# Fitting an antibody to an Actinomyces chemotaxis protein

An exposed leucine lay in the middle of this site, on one of two helical stretches joined by an acidic loop. The target was a chemotaxis protein from Actinomyces, and the binder an antibody Fv. All structures and outcomes here came from a structural model, so they are plausible predictions that no measurement has checked.

Target: MSLADVLATVESIKQQIEDQLSQIASFKTKTEDSITLVTSELEGDNAGHEQRMLAALSQALDSLGGAESALNASADGCQQVIDL

Starting design: VH: QVQLVQSGAEVKKPGASVKVSCKASGYDFTKYLMHWVRQAPGQGLEWMGRISPKRGRTKYAPRLQDRVTMTRDTSTSTVYMELSSLRSEDTAVYYCARDEPDKPFSLAYWGQGTTVTVSS VL: DVVMTQSPLSLPVTLGQPASISCKSSQSLDYGYLVYFLNWFQQRPGQSPRRLIYEAFKRGSGVPDRFSGSGSGTDFTLKISRVEAEDVGVYYCMQGTQYPPTFGQGTRLEIK

Predicted starting complex, target first:
């Protein structure tokens, strides 16, 4: 396998990672919209239901942020190889 | 830039009502909860309730629910807190506070406070 | 209502030394593996409260990294790794995990 073939492969992997980052950004927006729906639309008559829904949605955002950080680190690793 | 600007100081007699305003700017007013928190002189903080400005839905602290009313005017991006049947122990600084985007109950942004004095 | 108990209530500290403030809830704030709506606030003399920590562990925007939060269940801690002169004020914890949200009684931090 030539050096050129290796570099082309690494650039393709980096592009796949960037596409995944774009999808995560979209899921974060949808999750934020769900938080807004809970706080603006649901009647909070029962103790704990709104709080529990908000805690779960907030945890989902935290998990998406963790995935985003890991993918950014991977993309940076790809770029370091490309720059060699 | 998020700004919360509250109405000026009030002096009231026992049994009266007070209505404090909080004008919001720098964000989509209808998207986030607005909380009200008060602080009696030399005392700690007490959560009074919150309003969702989009539909005006409210939740109040149980101890205040019979006396507090929260409303909003979306055309002026303003929330209001009205406390009725005032007592001397209602003397406090009253704050509005808004959450960060996507972070419920975070109370990231605070108004400057409104002093309400209840004296006979 | 969930009672939030802070200790100490008065905390004299030497500049440059660490400080630690405890906040204990009367009921567990644990919903399993979900986030805690547990905040820490600083109130400098004559000012509105300033949010330092949210969700038990996260620093707010513009908050120095010498502030950190930790804890779980009923026991939560705010730490200041190196106290500076501008840290003087009263510190409050707040829980929003259970209705109604409630604050601790406050901890006054002073430079001795």

Binder residues carry HC (heavy chain) or LC (light chain), and unlabelled residues are the target's. Numbering is sequential along each chain.

## The CDR3 loops and the helices

The first candidate was HC D102->G + HC K103->R + LC G32->E. The aspartate had rested against E32 and L61, the lysine had grazed D62, and the glycine had no lasting contact. Predicted to bind more tightly, this became the current lead. HC R103 lay against L61 and formed a salt bridge with D62, while HC G102 no longer placed a negative charge beside E32. Better charge matching probably helped, though no edit was isolated.

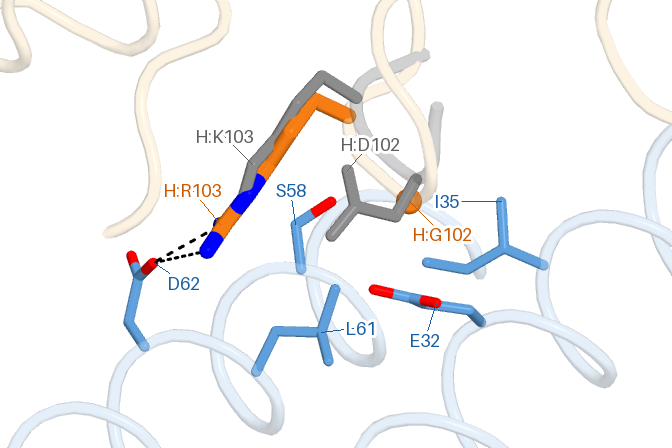
HC D102->G + HC K103->R near E32, L61 and D62, with old side chains gray, new ones orange and target residues blue. In every panel, a dashed line is a polar contact in that particular model; the text goes by what most predictions agree on, which may be fewer bonds.

LC P101->F replaced a proline that made no consistent contact. The result was predicted to bind more tightly, and the edit was kept. The ring only brushed Q51, but LC E55 gained a hydrogen bond to S58, suggesting an indirect effect on how the antibody sat.

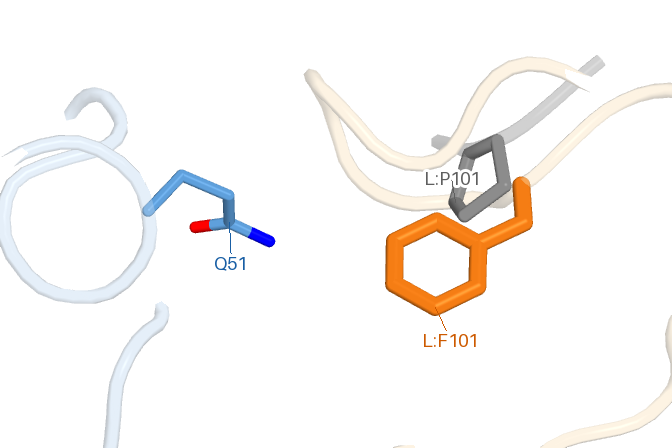
LC P101->F beside Q51.

Next came HC S52->T + HC P104->V + LC Y99->F. The serine had touched S40, the proline I35 and L54, and the tyrosine had skimmed G44, E50 and Q51. This candidate was predicted to bind more weakly and was dropped. The threonine kept S40, but the valine lost I35, the phenylalanine made no steady contact, and HC R50 lost its salt bridge to E50. Any of those losses could have mattered.

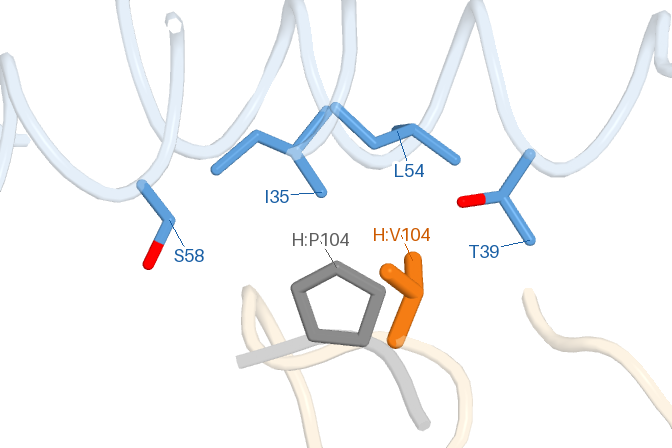
HC P104->V with I35, T39, L54 and S58.

## CDR-L1, CDR-H2 and the ground between

LC V35->K altered a residue resting on A55 and S58. It was predicted to bind about as tightly as the current lead, which stayed. The lysine reached Q59, hydrogen-bonded to S58 and paired with D62. The cost of stripping water from these polar groups may have cancelled the gain.

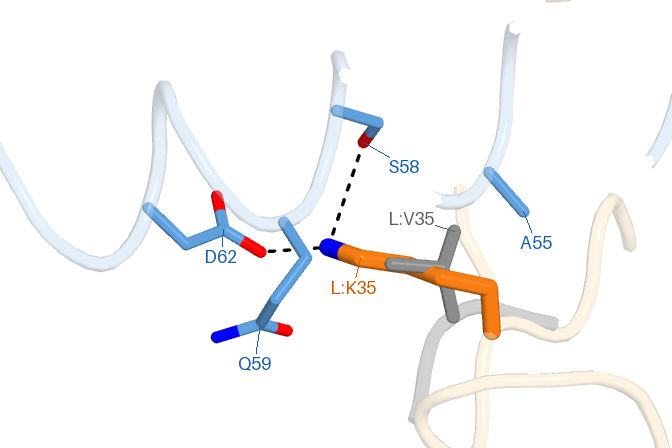
LC V35->K with A55, S58, Q59 and D62.

In HC R55->N + LC G96->A, the arginine had been salt-bridged to E41 and the glycine had just reached Q51. Predicted binding hardly moved, so neither edit was adopted. The asparagine hydrogen-bonded to the S40 backbone, perhaps an even trade for the salt bridge.

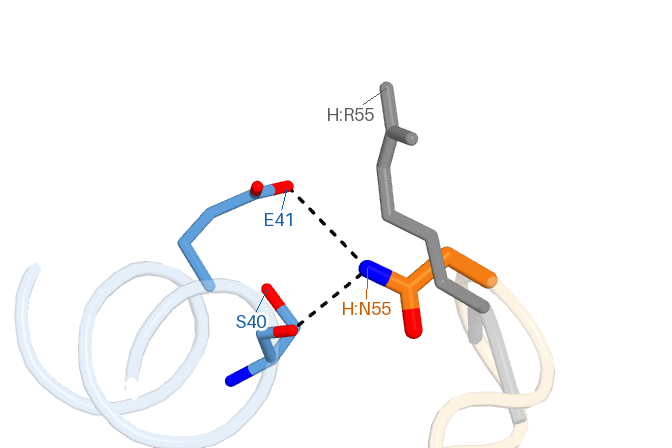
HC R55->N beside S40 and E41.

HC F105->L + LC V35->H + LC F37->Y changed two rings lying on Q51 and L54, the LC ring also on A55, plus the valine at A55 and S58. The model predicted weaker binding, and the current lead stood. The histidine kept the valine's contacts and the tyrosine added hydrogen bonds, but the leucine lost L54 and merely grazed Q51. The new polar bonds may not have repaid the lost aromatic packing.

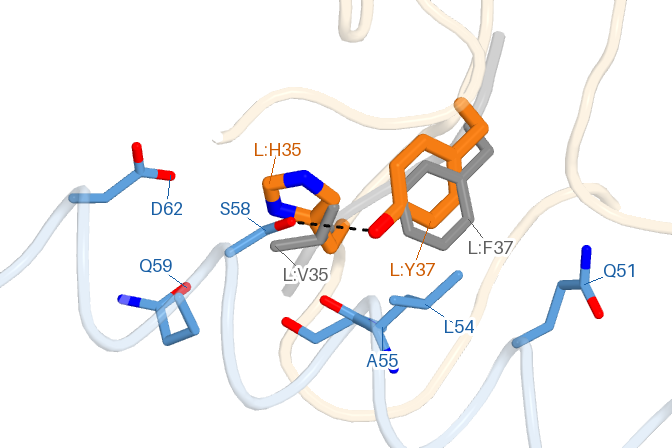
LC F37->Y + LC V35->H facing L54, A55 and S58.

HC R57->Y + HC P104->L + LC T97->Q followed. The arginine had engaged the S40 backbone, E41 and E43, the proline I35 and L54, and the threonine Q51 faintly. Predicted to bind far more weakly, the candidate was discarded. The tyrosine lay along E41, L42 and E43 without the arginine's hydrogen bond or salt bridge, and the leucine extended to T39. Losing a positive charge beside the acidic loop, or proline's rigidity, could explain the drop.

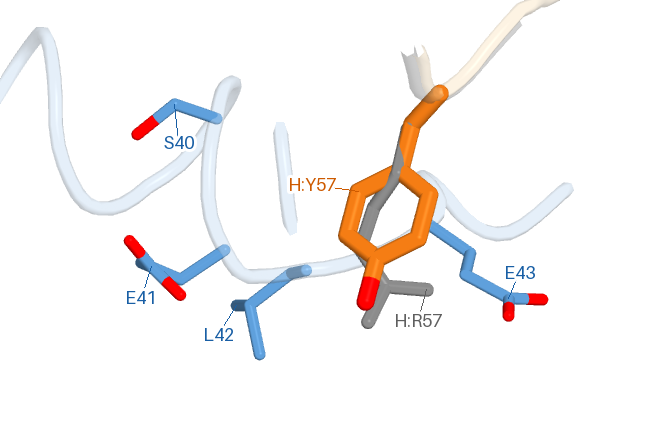
HC R57->Y along S40, E41, L42 and E43.

HC L33->F + HC P104->S + LC T97->Y replaced the leucine on T39 along with that same proline and threonine. It was predicted to bind far more weakly and was set aside. No reliable bound arrangement emerged, so contacts could not explain the result. Crowding by two new rings or a loosened CDR-H3 remained guesses.

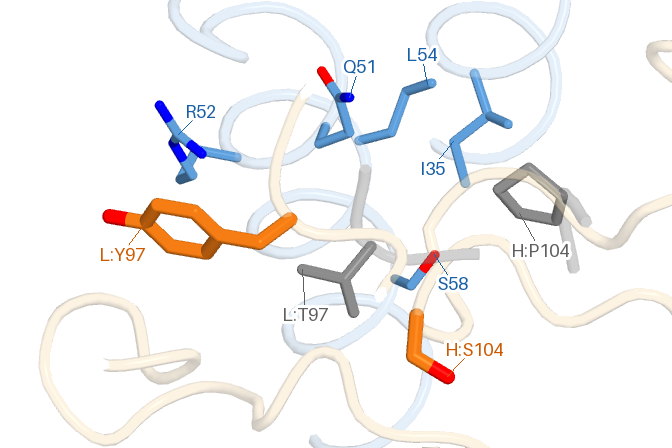
LC T97->Y + HC P104->S with I35, Q51 and L54.

LC Y36->S + LC G96->A involved a tyrosine with no stable contact and the glycine near Q51. Binding was predicted to be much the same, leaving the current lead in place. The serine stayed off the target and the alanine only skimmed Q51, which probably explained the indifference.

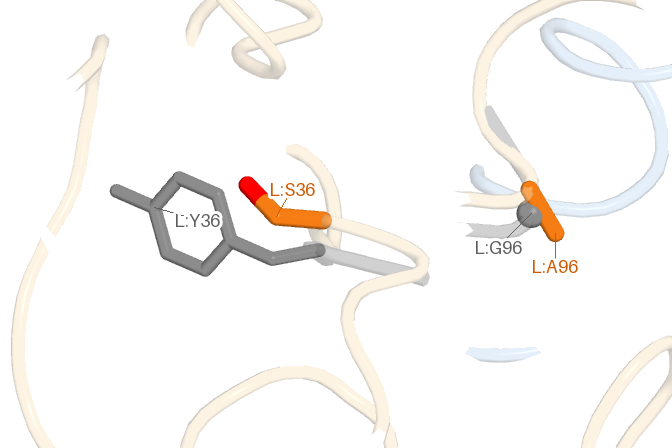
LC G96->A + LC Y36->S, with no target residue close enough to draw.

Another candidate combined HC G102->R + LC V35->I + LC F101->Y. The glycine had lightly touched E32, I35 and L61, the valine had sat on A55 and S58, and the phenylalanine had brushed Q51. It was predicted to bind more weakly and was not kept. The arginine paired with E32 and the isoleucine reached Q59, but hydrogen bonds from HC R57 to S40 and LC E55 to S58 vanished. Added bulk may have shifted the fit.

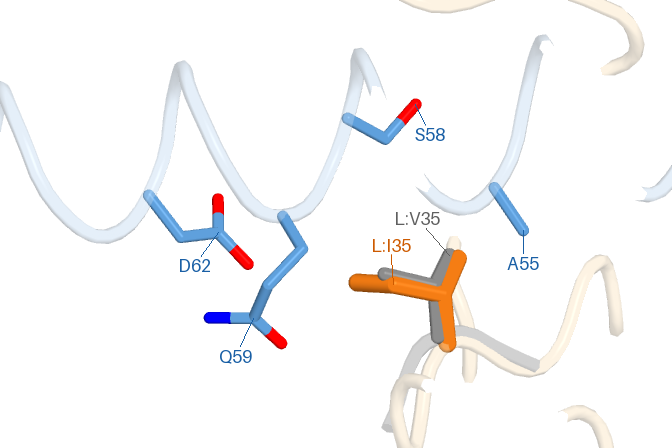
LC V35->I with A55, S58 and Q59.

LC Y31->L + LC V35->K changed a tyrosine that scarcely reached R52 and the valine on A55 and S58. This pair was predicted to bind more tightly and became the current lead. The leucine settled against Q51, R52 and A55, while the lysine again bonded to S58 and D62. Since the lysine alone had made no difference, the leucine's closer fit likely supplied the gain, possibly with the lysine's help.

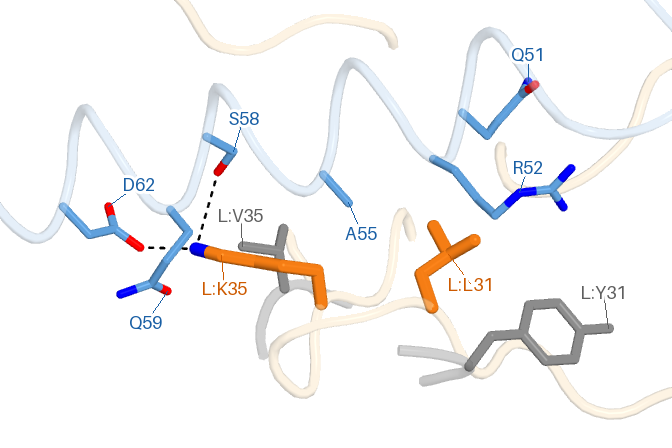
LC Y31->L + LC V35->K along Q51, R52, A55, S58 and D62.

## The CDR1 loops

In HC K31->R + HC R57->G, the lysine had paired with D33 and made a backbone hydrogen bond to T36, while the arginine had bonded to the S40 and E41 backbones. Predicted binding was essentially unchanged, and so was the current lead. HC R31 preserved both interactions, whereas the glycine only grazed E43. The contacts did not explain why that loss was tolerated, but it argued against blaming the earlier HC R57->Y candidate's drop on charge alone.

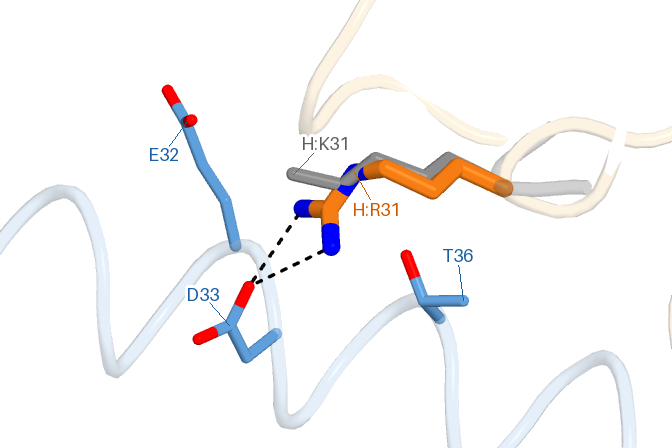
HC K31->R near E32, D33 and T36.

LC Y33->L swapped a ring lying over A56 and Q59. The candidate was predicted to bind about equally well and was not carried forward. Leucine covered the same residues, so aromaticity seemed unnecessary there.

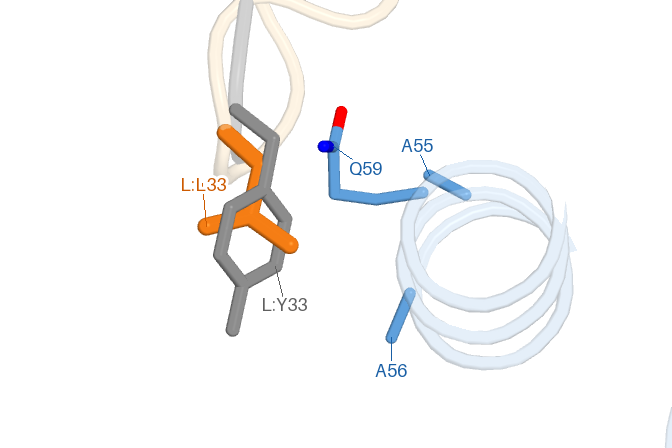
LC Y33->L beside A55, A56 and Q59.

HC P101->G + LC E32->I + LC F37->P replaced a proline at the fringe of target E32, a glutamate now resting on R52, and the ring on Q51 and L54. Far weaker binding was predicted, and the edits were dropped. The model found no dependable placement to interpret. Removing one proline and introducing another might have distorted the loops, on top of losing the ring.

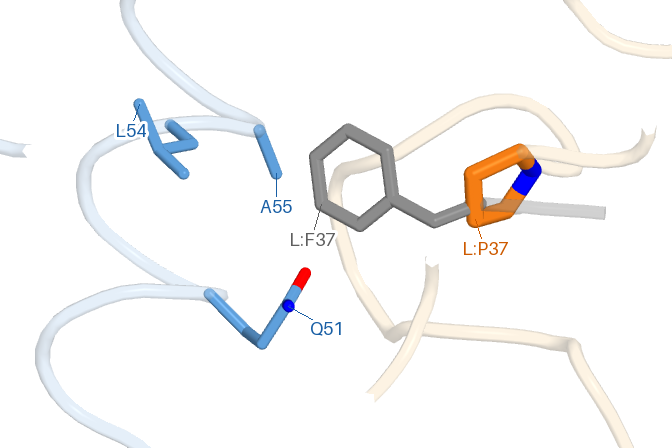
LC F37->P with Q51, L54 and A55.

## CDR-H2 around S40

HC S52->A removed the hydroxyl from a serine touching S40. It was predicted to bind about as tightly as the current lead, which remained. The alanine only brushed T39 and S40, and HC K54 and HC R57 lost contacts with S40, suggesting some slack in this patch.

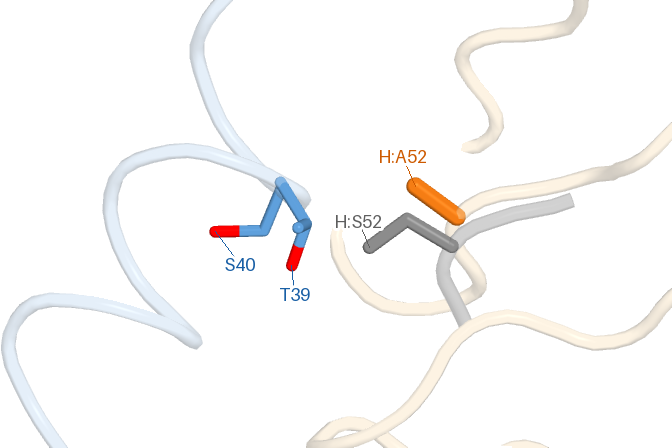
HC S52->A beside T39 and S40.

HC S52->A + HC R55->N + LC G96->A changed that serine, the arginine paired with E41, and a glycine whose backbone now hydrogen-bonded to Q51. The combination was predicted to bind more tightly and was kept. HC A52 and HC N55 both nestled against S40, the asparagine bonding to its backbone, while LC A96 retained the Q51 bond. HC R57 took over the E41 salt bridge, and HC R50 bonded to the T39 backbone. These edits had been neutral in smaller sets, so they probably cooperated, although the latter two had been tested on an earlier lead.

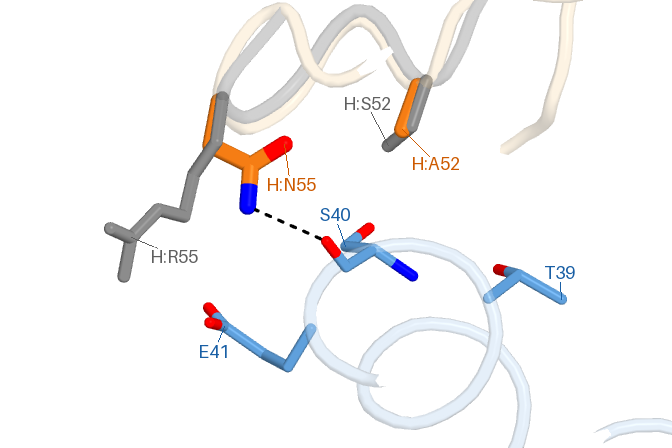
HC S52->A + HC R55->N around T39, S40 and E41.

## The whole interface

That last candidate was the best overall. It was predicted to bind far more tightly than the starting design, with moderate confidence in the modelled interface.

Final design: VH: QVQLVQSGAEVKKPGASVKVSCKASGYDFTKYLMHWVRQAPGQGLEWMGRIAPKNGRTKYAPRLQDRVTMTRDTSTSTVYMELSSLRSEDTAVYYCARDEPGRPFSLAYWGQGTTVTVSS VL: DVVMTQSPLSLPVTLGQPASISCKSSQSLDLEYLKYFLNWFQQRPGQSPRRLIYEAFKRGSGVPDRFSGSGSGTDFTLKISRVEAEDVGVYYCMQATQYPFTFGQGTRLEIK

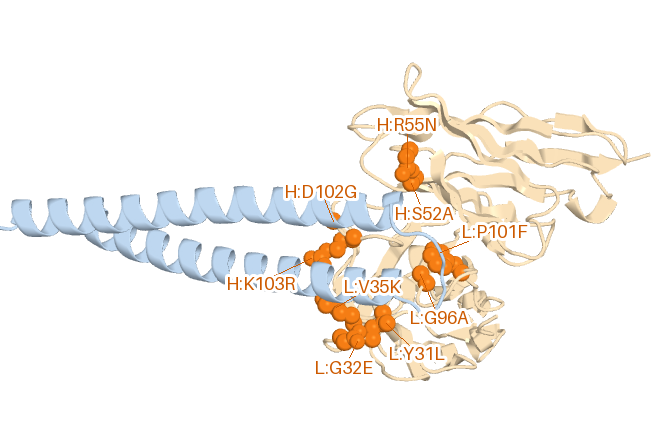
The final complex, with the target pale blue, the binder pale orange and side chains that differ from the start as orange spheres.

The predictions favored a hydrophobic centre, with HC P104, HC F105 and LC F37 around L54, flanked by HC L33 on T39 and a leucine at LC 31 on Q51 and A55. Around it they favored positive side chains facing the acids: HC K31 at D33, HC R50 at E50, and HC R103, LC K35 and LC K58 at D62. HC R57 served E41 and E43, though it had seemed dispensable in one candidate. The preferred design also had glycine at HC 102, phenylalanine at LC 101, and compact HC A52 and HC N55 against S40, together with LC A96.

The predictions argued against an acid or a bulky residue at HC 102, and against replacing HC P104 or the two central phenylalanines, though each warning came from combined edits. Extra salt bridges or hydrogen bonds did not by themselves ensure tighter predicted binding.